Mutating a minibinder against Blastocystis ribosomal protein S8

Target, ribosomal protein S8 from Blastocystis (possibly one domain of it): MLTLVSIINTINNAILAKKSKVIIFKFNNFSLNVLKILQELNVIESFIINSSFTSCKIYLYTTNFFFSKIVCITKPSKFIYYSKNDLIKLRSLDLFNDYILSIDNYKNKAIVTIDEAIRLNKGGLLLLKIIRNV

Starting binder, 66 residues: HHHGGDSPEERERKKIIRAMIKIVDKMIDAVSQMLQNPNLSEEERKKLAIIHFILIQIDMTLEQML

The site on the target combines strand residues, including K21, E45, I48, K57 and Y59, with loop residues such as K18, S20, N50, S51 and T62. The binder meets it with two helices and a short tail. Helix 1 faces mainly the target's K18, S20 and K21, while helix 2 lies across its I48, K57 and Y59.

All structures and outcomes here are computed predictions, untested by experiment. Each step makes one mutation in the parent, the best design so far, and compares the result with it.

Step 1. Changing E to M at position 63, in helix 2, improves predicted binding. The glutamate lies against the target's I48 and K57 and forms a salt bridge with K57. Methionine gives up the bridge, keeps the packing and also reaches the target's N50. A flexible nonpolar chain probably suits the surface made by isoleucine and the hydrocarbon stem of lysine, and the binder's D25 and D59 can still balance the lysine's charge. This variant becomes the parent.

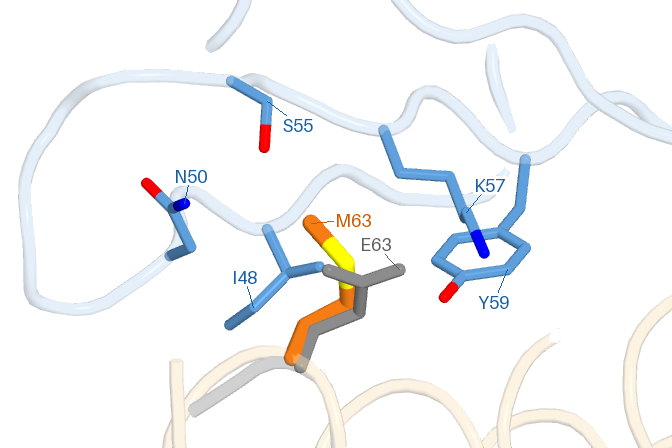
E to M at position 63 near target I48, N50 and K57, with the old side chain gray, the new one orange and target residues blue. The close-ups each come from a single predicted structure, whose polar contacts are dashed; a bond that most other predictions lack is treated as absent in the text.

Step 2. With Q to M at position 64, near the end of helix 2, predicted binding is essentially unchanged. Both residues rest on the target's I48 and hydrogen-bond through their backbone to its S51. Methionine lacks glutamine's amide and loses the hydrogen bond to the backbone of target I49, and the binder's L66 loses its bond to S51. These bonds seem to add little, or nonpolar packing offsets their loss. The parent is retained.

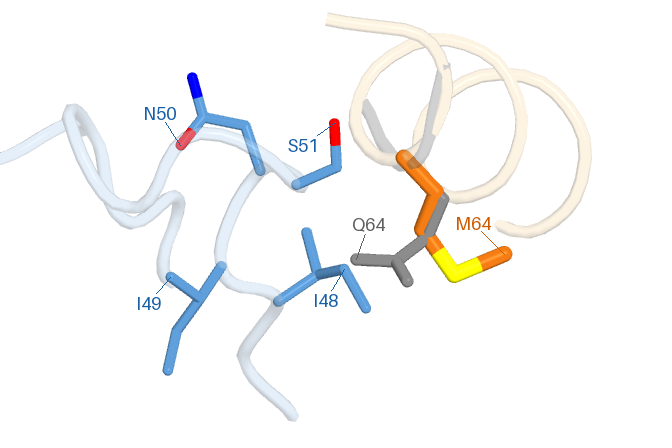
Q to M at position 64, beside target I48, I49 and S51.

Step 3. D to A at position 25, in helix 1, is strongly disfavored by the calculation. The aspartate forms a salt bridge with the target's K57, sits against its K21 and makes a backbone hydrogen bond to that same lysine. With alanine, the binder has no reliable predicted placement, so new contacts cannot be read. A negative charge between these lysines is probably an anchor. D25 stays.

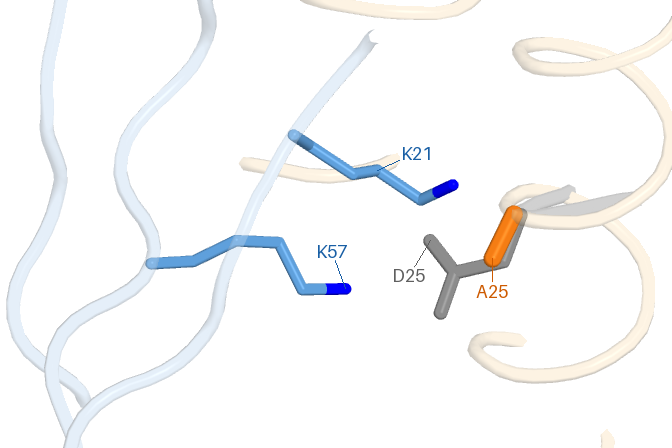
D to A at position 25, overlaid on the parent's pose, with target K21 and K57.

Step 4. Replacing Q with L at position 36, in helix 1, leaves the ranking about level. Glutamine hydrogen-bonds to the backbone of the target's K18, whereas leucine only grazes its T62 and T63. The bond appears dispensable, and leucine finds little surface to cover. The parent keeps Q36.

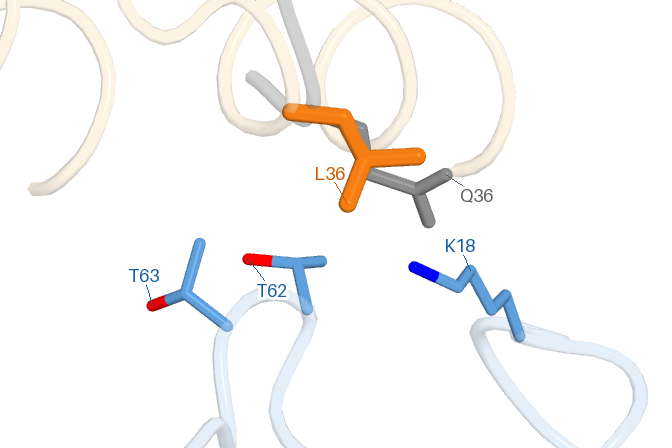
Q to L at position 36, with target K18, T62 and T63.

Step 5. S to D at position 32, in helix 1, is expected to hurt binding. Serine makes only glancing contact with the target's S20 and T62. Aspartate presses against S20 and hydrogen-bonds to both its side chain and its backbone. Elsewhere in the binder, H52 gains a hydrogen bond to S20, I28 packs against target K21 and D59 against target K57, but D29 loses its bond to S20. The new carboxylate may displace D29 from a better interaction, or pay too much for shedding water. The mutation is dropped.

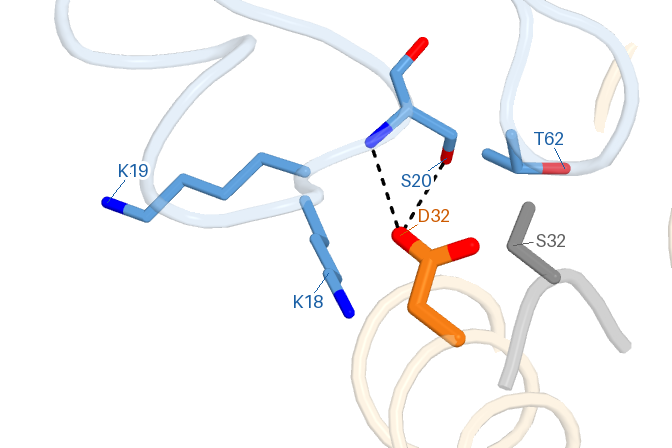
S to D at position 32, near target S20 and T62.

Step 6. The calculation favors H to R at position 52, in helix 2. Histidine simply rests on the target's T62. Arginine preserves that contact and adds a salt bridge to target E45 and a hydrogen bond to the backbone of target L60. Its length and positively charged tip likely let it reach partners that histidine leaves unused. The new parent carries M63 and R52.

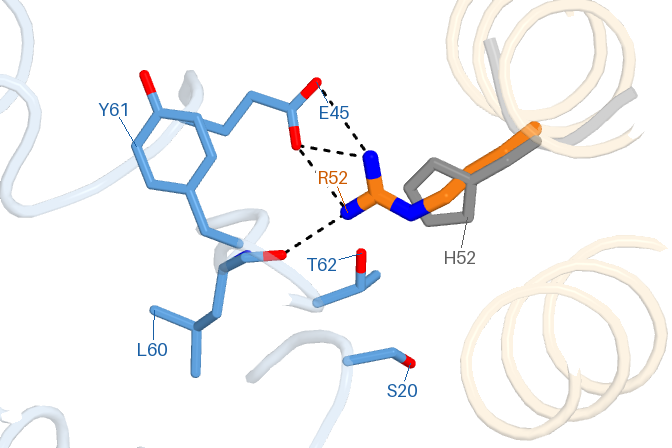
H to R at position 52, with target E45, L60 and T62.

Step 7. M to W at position 63 reduces predicted binding. Tryptophan keeps methionine's contacts with the target's I48, N50 and K57 and spreads onto its I23, I49 and S55. Meanwhile, the binder's Q64 loses its hydrogen bond to the I49 backbone. That bond also disappears in step 2 at no clear cost, so it is an unlikely explanation alone. The rigid ring may fit less comfortably than a flexible chain, despite touching more of the target. M63 remains.

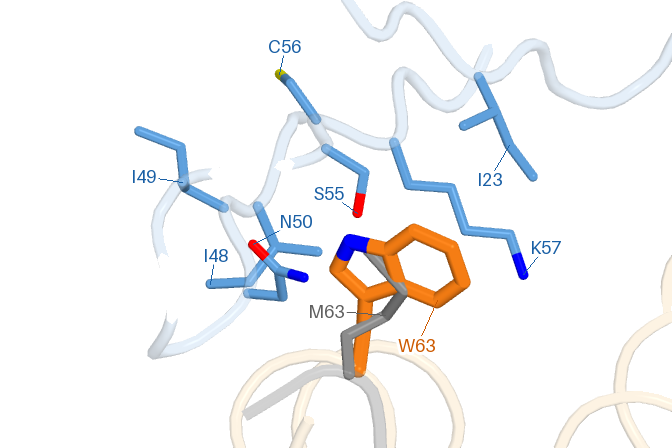
M to W at position 63, among target I23, I48, I49, N50, S55 and K57.

Step 8. D to W at position 25 ranks far lower than the parent. The aspartate's contacts with target K21 and K57 give way to a complex that cannot be modelled with confidence. Small alanine and bulky tryptophan fare alike, which points to the missing carboxylate more than to size. The parent is unchanged.

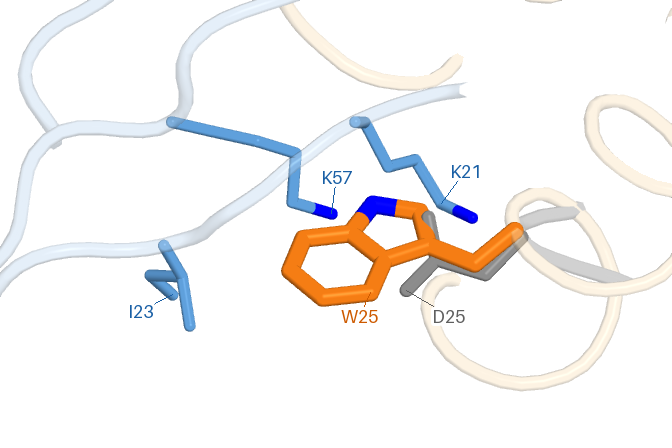
D to W at position 25, superimposed on the parent's pose, with target K21, I23 and K57.

Step 9. Mutating M to D at position 60, in helix 2, is predicted to destabilize the complex severely. Methionine covers the target's I48 and Y59, while the aspartate variant finds no dependable binding position. A short, charged side chain would be costly to bury against this hydrophobic patch and would cover it poorly. M60 is kept.

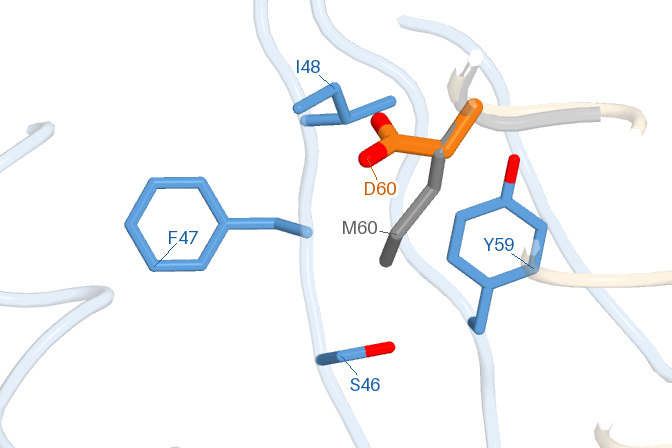
M to D at position 60, laid onto the parent's pose, with target I48 and Y59.

Step 10. For D to T at position 29, in helix 1, predicted binding is reduced. Aspartate hydrogen-bonds to the target's S20 and forms a salt bridge with its K21. Threonine offers only a hydrogen bond to K21, and a neutral hydroxyl is probably a weaker partner for lysine than a carboxylate. The parent stands.

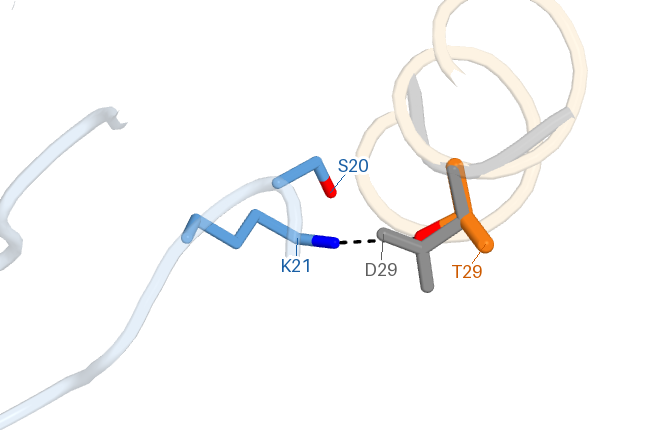
D to T at position 29, beside target S20 and K21.

Step 11. M to H at position 60 is expected to hurt binding greatly. Histidine touches the same target residues as methionine, I48 and Y59, and the binder's D59 gains packing against target K57. These contacts do not explain the drop. Together with step 9, the result suggests that this patch prefers a nonpolar partner to a polar one. Methionine stays.

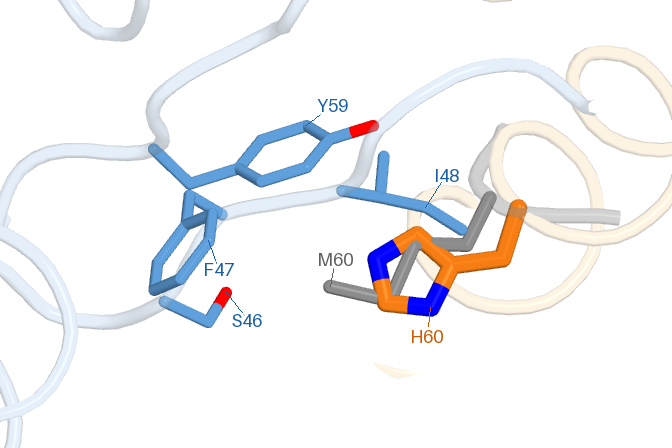
M to H at position 60, against target I48 and Y59.

Step 12. The calculation strongly disfavors D to A at position 29. The hydrogen bond to target S20 and the salt bridge to target K21 both disappear, leaving alanine just brushing S20. The binder's D25 also loses its backbone bond to K21. Alanine may cost more than threonine because it keeps no polar link to either residue. It is not carried forward.

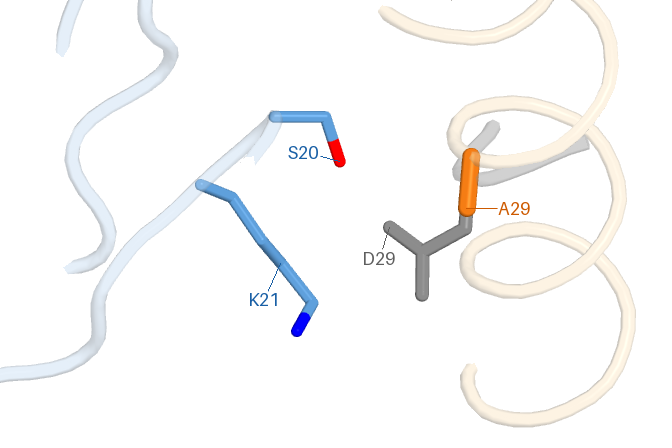
D to A at position 29, with target S20 and K21.

Step 13. With D to S at position 59, in helix 2, predicted binding falls sharply. Aspartate forms a salt bridge with the target's K57, and both packs against and hydrogen-bonds to its Y59. The serine variant yields no trustworthy arrangement of the complex. Shorter and uncharged, serine presumably cannot serve lysine and tyrosine together. The parent keeps D59.

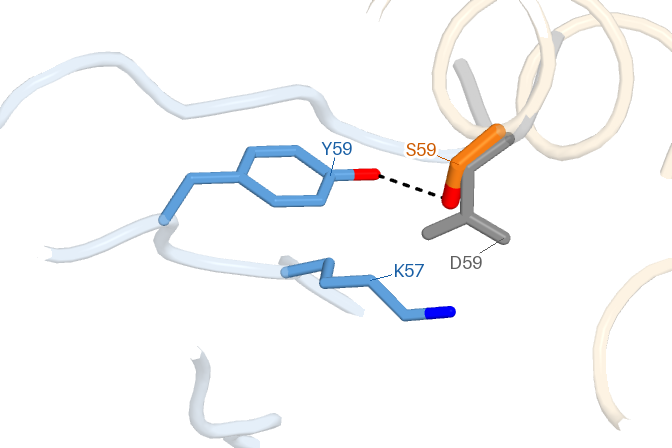
D to S at position 59, overlaid on the parent's pose, with target K57 and Y59.

Step 14. R to T at position 52 ranks lower. Arginine engages the target's E45, L60 backbone and T62, while threonine makes no consistent contact with the target. As in step 6, reach and positive charge seem to be what counts here. R52 is retained.

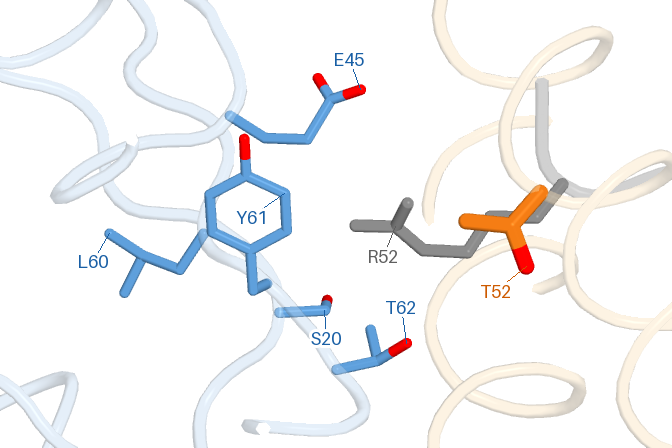
R to T at position 52, near target E45, L60 and T62.

Step 15. Q to S at position 36 makes no appreciable difference to predicted binding. In the current parent, glutamine only skims the target's K18 and T62, and serine has no lasting contact at all. With leucine also neutral, this position appears to contribute little. The parent stays as it is.

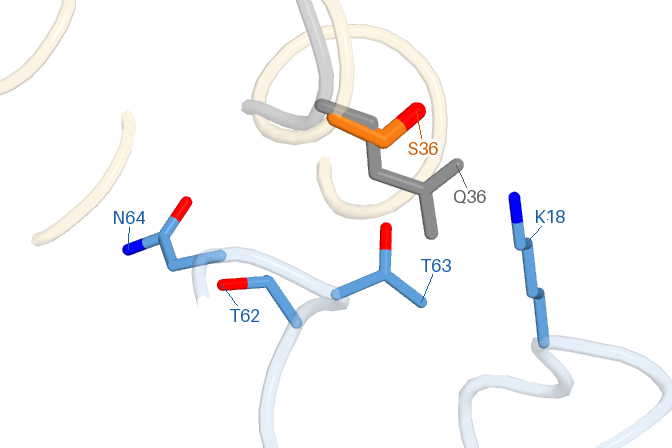
Q to S at position 36, with target K18 and T62.

Step 16. D to E at position 29 is predicted to destabilize the complex. Glutamate keeps the negative charge and the hydrogen bond to target S20, but loses the salt bridge to target K21. Its extra methylene probably moves the carboxylate out of position. Every replacement tried here loses that bridge and ranks lower, and D29 remains.

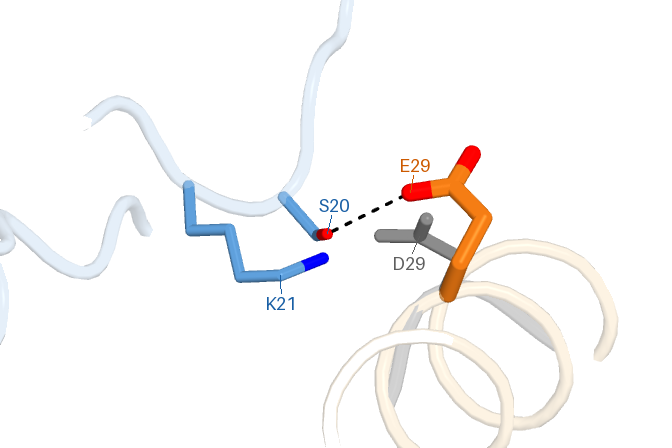
D to E at position 29, beside target S20 and K21.

Step 17. Changing L to V at position 66, the binder's last residue, improves predicted binding. In this parent, leucine lies loosely near the target's N50, S51 and S52. Valine's backbone hydrogen-bonds to S51 and S52, and the binder's M63 gains a backbone-to-backbone bond with S51. Since the new bonds come from the main chain, the smaller side chain probably helps indirectly, by letting the tail settle against the target loop. The mutation is kept.

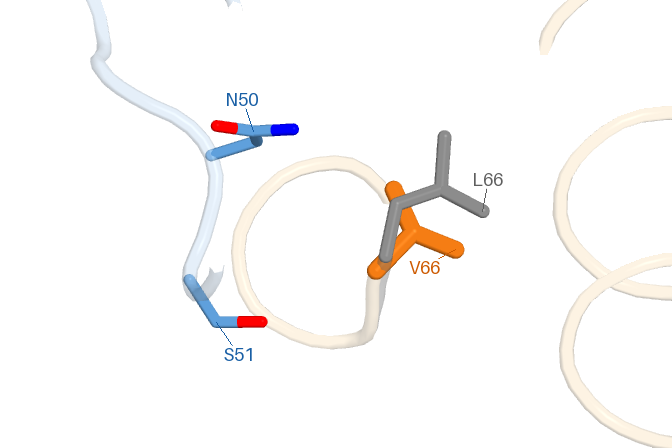
L to V at position 66, near target N50 and S51.

The best design combines E to M at position 63, H to R at position 52 and L to V at position 66. It ranks far higher than the starting binder, and its interface is predicted with confidence.

Final binder: HHHGGDSPEERERKKIIRAMIKIVDKMIDAVSQMLQNPNLSEEERKKLAIIRFILIQIDMTLMQMV

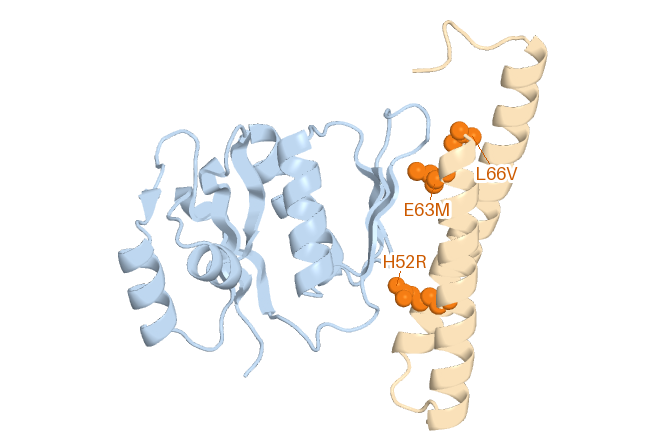
The whole final complex, with the target pale blue, the binder pale orange and the side chains that differ from the start as orange spheres.

Against this target, the predictions favor aspartates at binder positions 25, 29 and 59, paired with the target's K21 and K57 and supported by its S20 and Y59. They favor flexible nonpolar methionines at 60 and 63 over the target's I48 and its neighbors, a long, positive arginine at 52 reaching target E45, and valine at 66, where the tail meets the target's S51 loop. Binder positions 36 and 64 tolerate the replacements tried.

The calculation disfavors removing any of the three aspartates, lengthening the one at 29 or adding another at 32. It also disfavors polar residues at 60, a short residue at 52 and a bulky ring at 63. As steps 5 and 7 show, touching more of the target does not by itself improve predicted binding.